# Shaping a minibinder for a plant cystatin

Our target is the cystatin domain of cysteine proteinase inhibitor 3 from Arabidopsis thaliana. The site comprises its N-terminal segment, two loops and the strands beside them.

Target sequence: GGVHDLRGNQNSGEIESLARFAIQEHNKQQNKILEFKKIVKAREQVVAGTMYHLTLEAKEGDQTKNFEAKVWVKPWMNFKQLQEFKESS

Starting minibinder, 65 residues: SPRQAEGRRILAEMKREGQQFIAQLRRQLRQAGSGAGRRRIRRQMRSYARAFRRSVRLFYARYFN

Here is the predicted structure of the unmutated complex.
């Protein structure tokens, strides 16, 4: 299915946890030191589970930059995986 | 339709993965050495079953119309 606004079945703490997970995984996988600042936008997409599409603000060195992340979650099997992480223009 | 067939395939895969995960928890339950440990695993199994049912309902609402 398409990408949609959050359905209200997630609270802000849960979405923040996913954002922090994405940054932590990206830092680990790419040997980076991004510091989470805030969630700019969050959308969701129904797949096998949920694909969260997050627009994040994070600090890289002295610069604050925007990033796009996709996090795949299957709550029925304790599964969470970073699918994509890139700097947005 | 191709979309409906894809949706059914995805749902079948969700069920297969969920069953495999529950089977893993059952194995852990059989290996648990304490009553408290067994109760914790049973609570987890119930929680994941509820999460599975909710995820299936969302899938039908959003994917199949």
């Amino acid at each position: 299915g398409g990408v949609h606004d959050l359905r209200g079945n997630q609270n802000s703490g849960e979405i923040e946890s996913l954002a922090r997970f994405a940054i932590q995984e990206h830092n680990k996988q790419q040997n980076k030191i991004l510091e989470f600042k805030k969630i700019v936008k969050a959308r969701e997409q129904v797949v096998a589970g949920t694909m969260y599409h997050l627009t994040l603000e994070a600090k890289e060195g002295d610069q604050t930059k925007n990033f796009e992340a996709k996090v795949w979650v299957k709550p029925w099997m304790n599964f969470k995986q970073l699918q994509e992480f890139k700097e947005s223009s | 339709s191709p979309r409906q067939a894809e949706g059914r395939r995805i749902l079948a895969e969700m069920k297969r993965e969920g069953q495999q995960f529950i089977a893993q928890l059952r194995r852990q339950l059989r290996q648990a050495g304490s009553g408290a440990g067994r109760r914790r695993i049973r609570r987890q199994m119930r929680s994941y079953a509820r999460a599975f049912r909710r995820s299936v309902r969302l899938f039908y609402a959003r994917y199949f119309n």

Every structure and outcome here is a model's prediction, untested by experiment.

The binder's first helix presents I10, M14, E17 and F21, and its second runs along the target from Y48 to Y63. Together they meet the target loops carrying A48 and W76. Each round mutates the running best and is judged against it.

## Along the two helices

After G18F+Q19R+F21A+A32G, does binding go down? No, it is predicted to stay level. In the first helix, F18 leans on target W76, which glycine only grazed, and A21 still reaches target M77. Positions 19 and 32 make no lasting contact before or after.

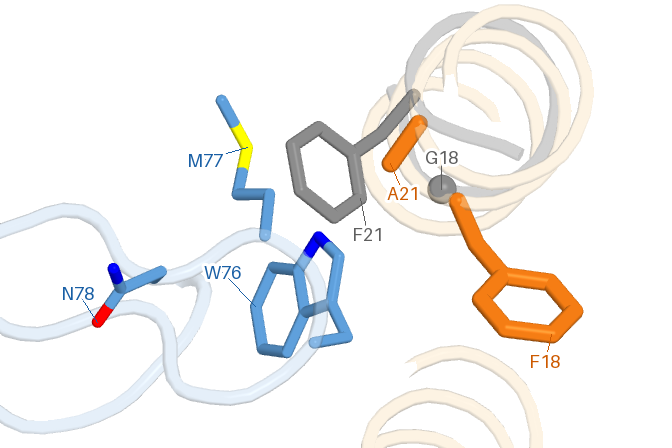
F21A and G18F beside target W76, M77 and N78, with old side chains gray, new ones orange and target residues blue. Dashes in these pictures mark polar contacts in a single prediction; the text counts only contacts that most of the models share.

True or false: I10M+M14D+F21I changes binding very little? False; predicted binding deteriorates sharply. The original residues cover target A48, W76 and M77, but the variant cannot be placed reliably. A charge at position 14 may be costly against this nonpolar surface, though the mutations are not tested separately.

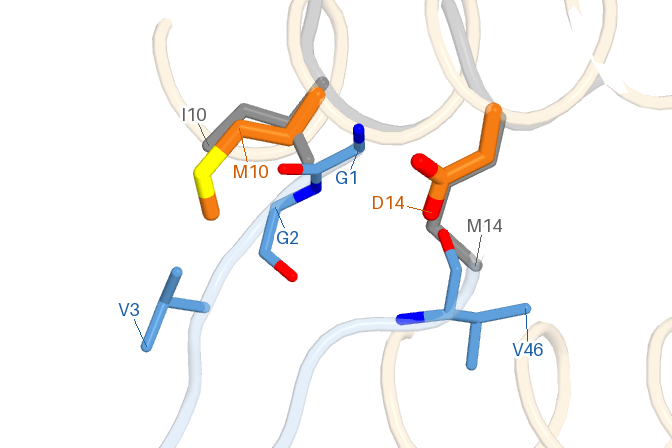
M14D and I10M, with the old binder laid onto the new pose and target G1, G2, V3 and V46 drawn.

Is there any benefit from A51M+R62D? Yes, a predicted one, and this becomes the running best. Position 51 touches target P75 and W76 either way. Binder R62 paired with target E44 but sat against the positive target R7; D62 gives up that salt bridge and hydrogen-bonds to the backbone of target G1. Relief of charge repulsion is a plausible reason for the gain.

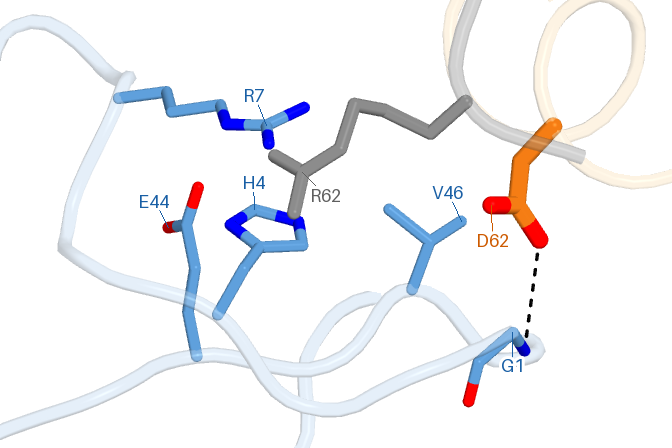
R62D among target G1, H4, R7, E44 and V46.

Does F21A+S55Q+F59V do anything to binding? Yes, it weakens it in the model. Q55 keeps serine's contact with target W76 and adds hydrogen bonds to target G49 and T50. However, A21 loses target N78, position 59 shifts from target V47 to V46, and binder M14 loses target A48. New hydrogen bonds need not outweigh disturbed packing.

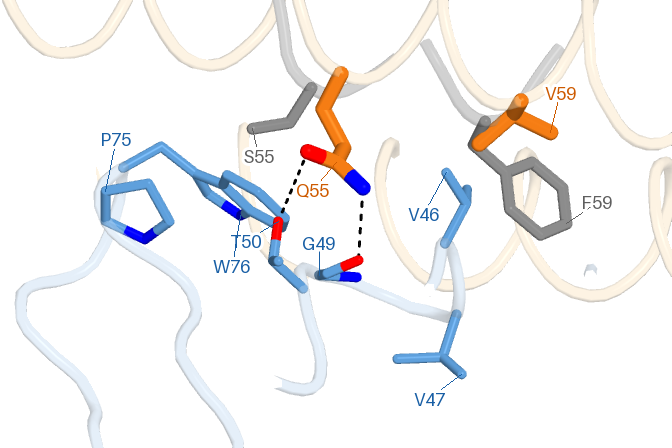
S55Q and F59V near target V46, V47, G49, T50 and W76.

## Facing the tryptophan loop

What is the net effect of E13Q+G18D+Y48N? None is predicted. Binder Y48 lay against target W76 and N78, and the smaller asparagine hydrogen-bonds to both, while binder M51 loses touch with W76. Positions 13 and 18 remain marginal to the interface.

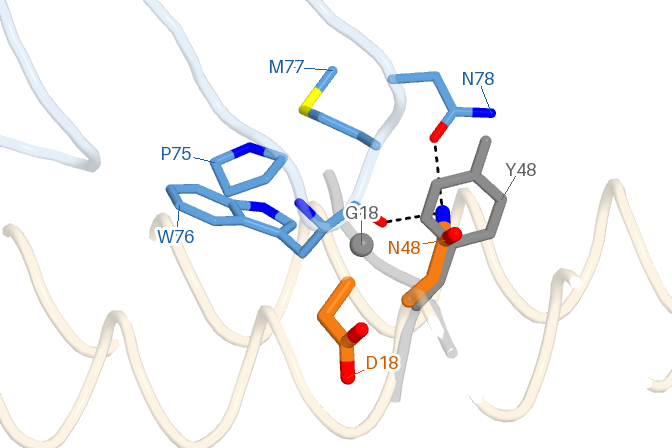
Y48N and G18D beside target P75 through N78.

Would Y48N+M51A+F59V make a stronger or a weaker candidate? Stronger, the model suggests, and we carry it forward. N48 bonds to the backbone of target W76, and the restored A51 still meets target P75 and W76. V59 only brushes target V47, where phenylalanine rested, while binder I10, L58 and Y63 gain contacts with target V47, V46 and G1, respectively. Perhaps this combination lets the helices settle differently, since Y48N brought no gain in its previous company.

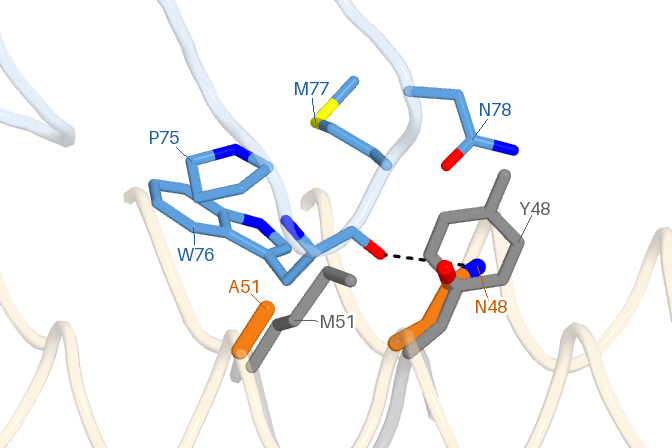
Y48N and M51A against target P75 through N78.

Does binding fall with I10Y+N48I? No, the prediction holds steady. Y10 covers target V47 and A48 as isoleucine did. Binder I48 stays against target W76 but loses asparagine's hydrogen bond, so that bond appears dispensable here.

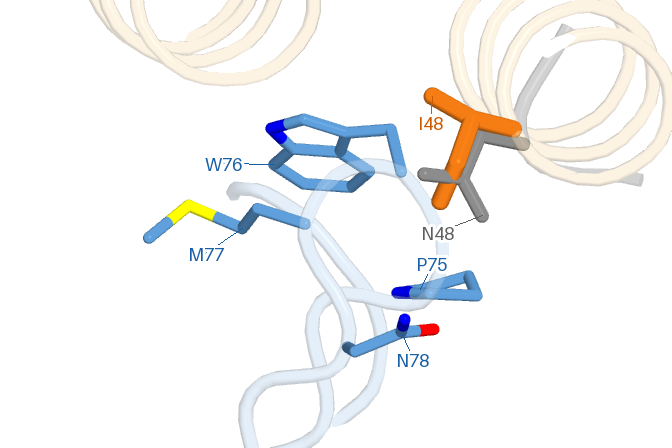
N48I next to target P75 through N78.

## The strands and the N-terminus

True or false: E13Q+L58R+D62E+Y63F leaves binding unchanged? False, narrowly; predicted binding improves slightly, giving a new running best. R58 trades leucine's contact with target V46 for a salt bridge to target E44 and a hydrogen bond to T50. The longer E62 loses aspartate's salt bridge to target R7 but hydrogen-bonds to target H4 and the G2 backbone. F63 stays on target G1 and V46 without tyrosine's hydrogen bonds, and Q13 settles against target A48. These exchanges may explain why the gain is small.

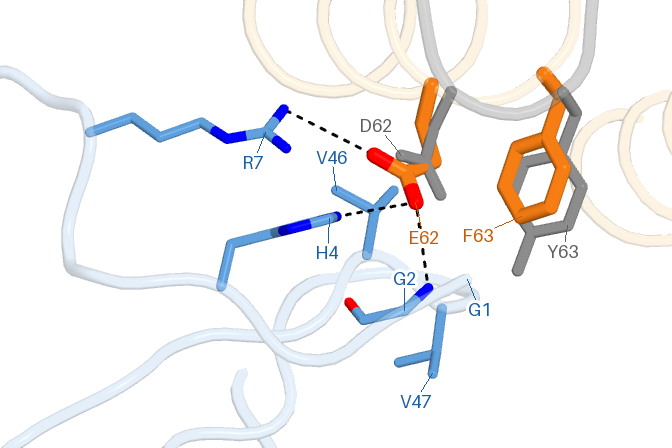
D62E and Y63F near target G1, G2, H4, R7 and V46.

Is anything gained from F21Q+F52Y+S55H+A61E? Neither benefit nor harm is predicted. H55 adds hydrogen bonds to the backbone of target V47 and G49, and E61 forms a new salt bridge with target R7. Y52 keeps target W76, but Q21 loses target N78, and binder R58 loses its bonds to target E44 and T50. Gains and losses may cancel.

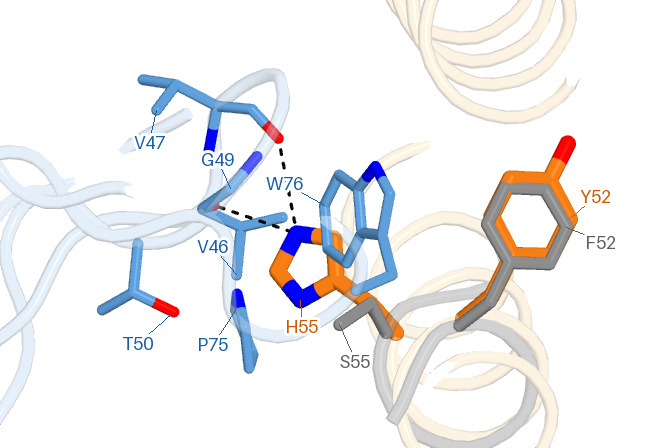
S55H and F52Y with target V47, G49, T50 and W76.

## Around the paired loops

Does M14F+G18L+A51S affect binding at all? Yes, modelled binding weakens greatly. F14 retains target A48 and W76 and adds G49, L18 now rests on W76, and S51 keeps alanine's partners. Binder Q13 loses target A48, but the contacts hardly explain so large a drop. One possibility is that a rigid ring fits poorly where flexible methionine lay between the loops.

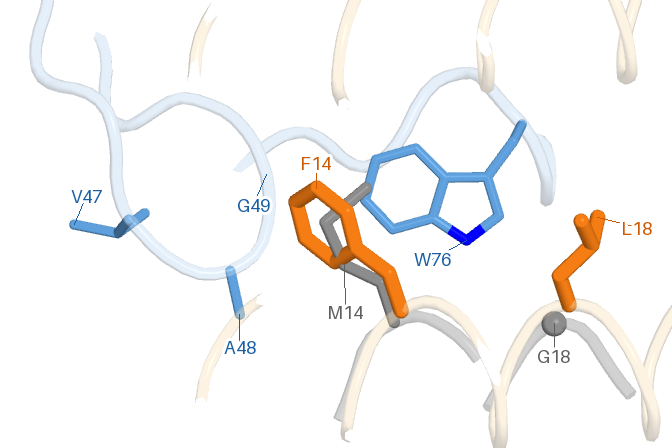
M14F and G18L beside target V47, A48, G49 and W76.

What does F21S+F52Y+S55G do on balance? It has no net computed effect. S21 keeps target M77 while losing N78, Y52 stays on target W76, and G55 leaves the interface. Neither the ring at 21 nor the hydroxyl at 55 seems essential.

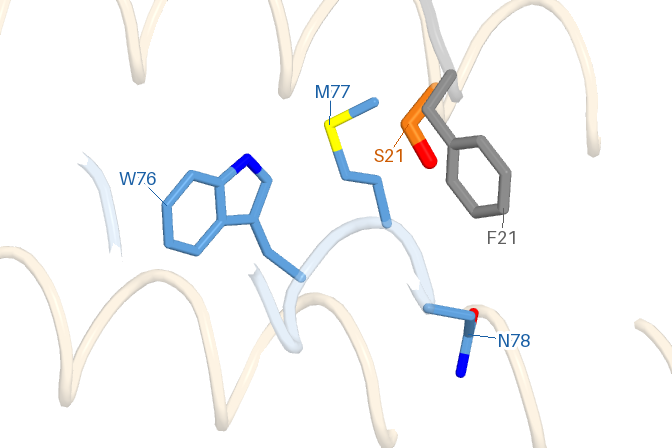
F21S facing target W76, M77 and N78.

Would F21W+A51N+R58N bind more strongly or more weakly? Neither; it is predicted to be equivalent. W21 holds target M77, and N51 adds a hydrogen bond to the backbone of target P75. N58 gives up target E44 and T50 for V46, a loss that new bonds at the loop may offset.

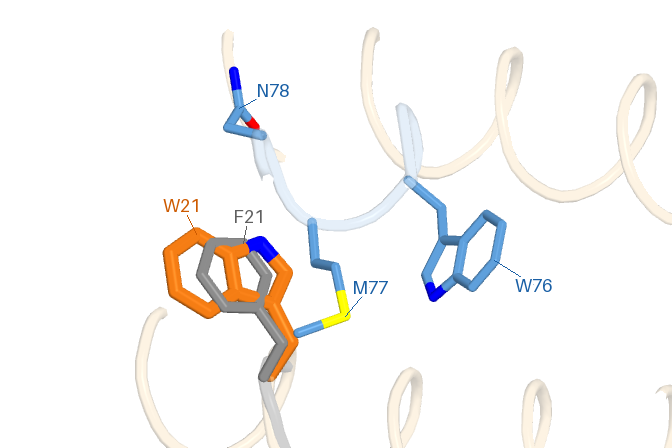
F21W alongside target W76, M77 and N78.

Is binding reduced by G18L+N48M+A51F+V59W? No, it is expected to remain level. Binder M48 keeps target W76 without the hydrogen bond, F51 keeps target P75 and W76, and L18 and W59 merely skim the surface. Tolerance of L18, and of varied residues at 51, casts more suspicion on M14F in the earlier round.

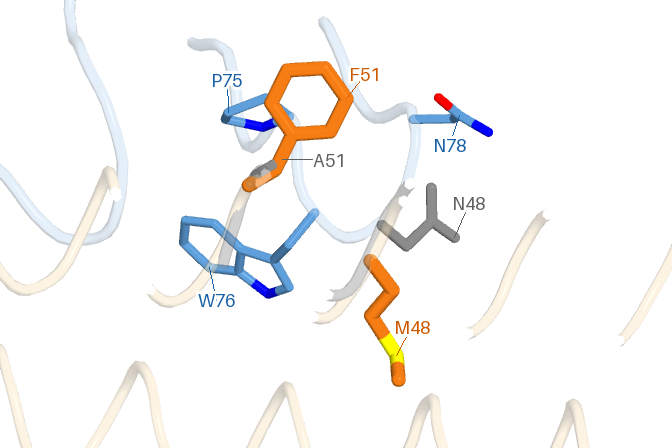
A51F and N48M near target P75, W76 and N78.

True or false: G18N+F21S+F52Y+S55D makes little difference? Probably false; predicted binding seems to deteriorate. N18 still grazes target W76, Y52 and D55 still touch it, and S21 bonds to its backbone, while binder A51 loses it. Since F21S and F52Y were tolerated together, an acid beside the tryptophan ring is a reasonable suspect, though G18N is not excluded.

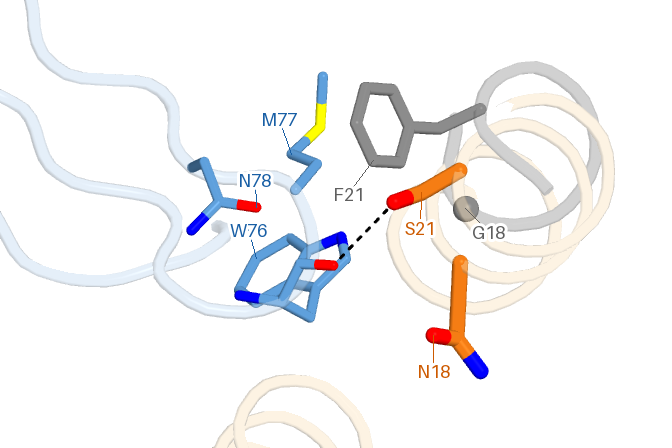
F21S and G18N by target W76, M77 and N78.

## Across the interface

Does F21Y+R58V+F63Y offer any benefit? None; it is a predicted liability. The new hydroxyls find partners, Y21 with target N78 and Y63 with the backbone of target G1 and V46. Yet V58 cannot keep arginine's bonds to target E44 and T50, and binder E62 loses its bonds to target G2 and H4. Replacing R58 was tolerated before, so the combined loss may be what matters.

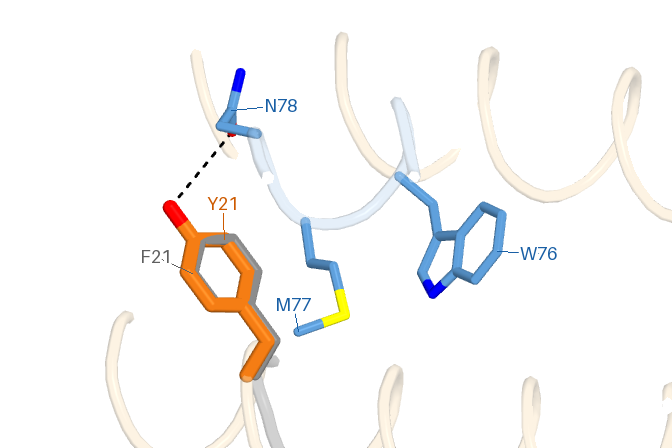
F21Y beside target W76, M77 and N78.

Does N48Y+S55W+F63I move binding at all? Yes, the model has it weakening. Binder Y48 exchanges its hydrogen bond to target W76 for contact with N78, and W55 spreads onto target G49 and P75. At the helix's end, I63 and E62 both lose target G1, and E62 sits near the like-charged target E44. A looser hold on the N-terminus could contribute.

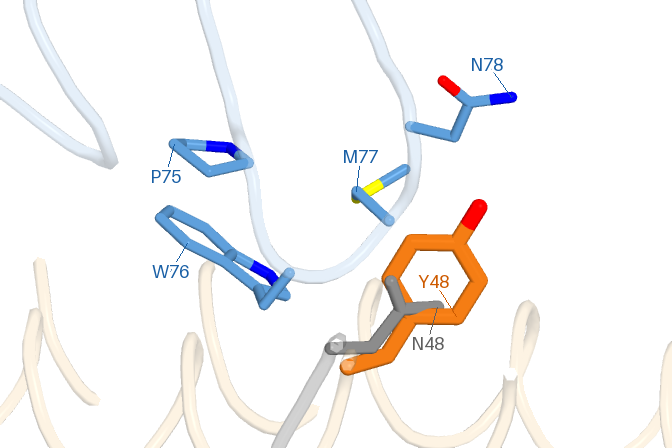
N48Y against target P75 through N78.

What is the net result of Q13A+M14H? A large loss in predicted binding. H14 touches target A48 and W76 as methionine did, but binder A13 and I10 both lose target A48. A polar ring may suit this spot poorly. Every replacement of M14 accompanies a steep drop, although none is tested alone.

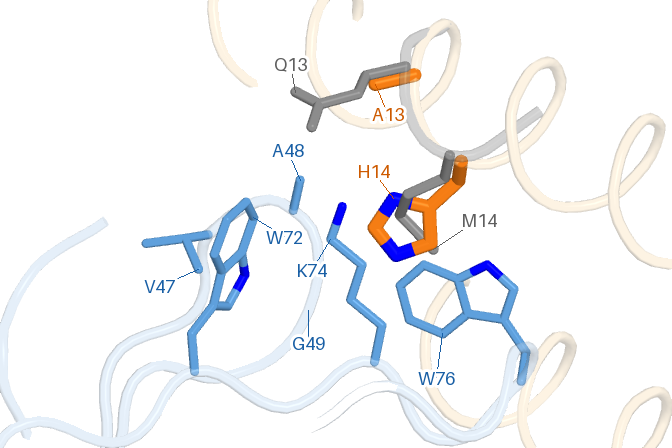
M14H and Q13A near target A48, W72, K74 and W76.

## What this target wants

The overall best combines E13Q+Y48N+L58R+F59V+R62E+Y63F. It has a confidently modelled interface and is predicted to bind far better than the start.

Its sequence: SPRQAEGRRILAQMKREGQQFIAQLRRQLRQAGSGAGRRRIRRQMRSNARAFRRSVRRVYAEFFN

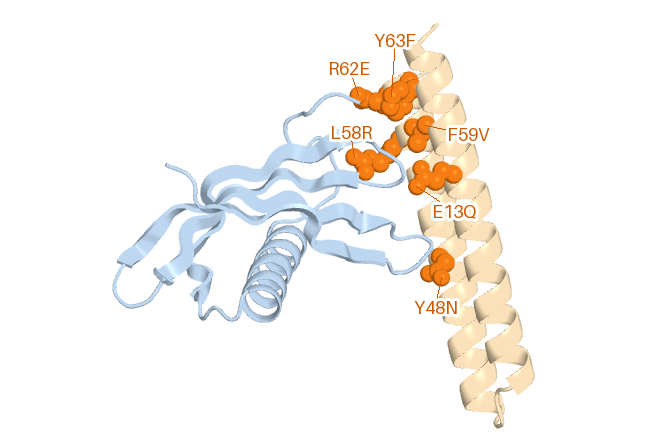
The final complex, with the target pale blue, the binder pale orange and side chains that differ from the start as orange spheres.

The predictions favor a flexible, nonpolar methionine at binder position 14, spanning target A48 and W76. Around it, binder I10 covers target V47 and A48, binder A51 and F52 flank target W76, and binder E17 pairs with target K74. Asparagine serves at binder position 48, though nonpolar replacements are tolerated, and positions 21 and 59 need no aromatic ring.

Toward the binder's end, they favor R58 beside target E44, an acid at 62 facing the target's N-terminus, and an aromatic residue at 63 over target G1 and V46. They disfavor combinations that put a charge or a ring at 14, loosen the N-terminal contacts of binder E62, or place glutamine, tryptophan or probably aspartate at 55, where serine suffices.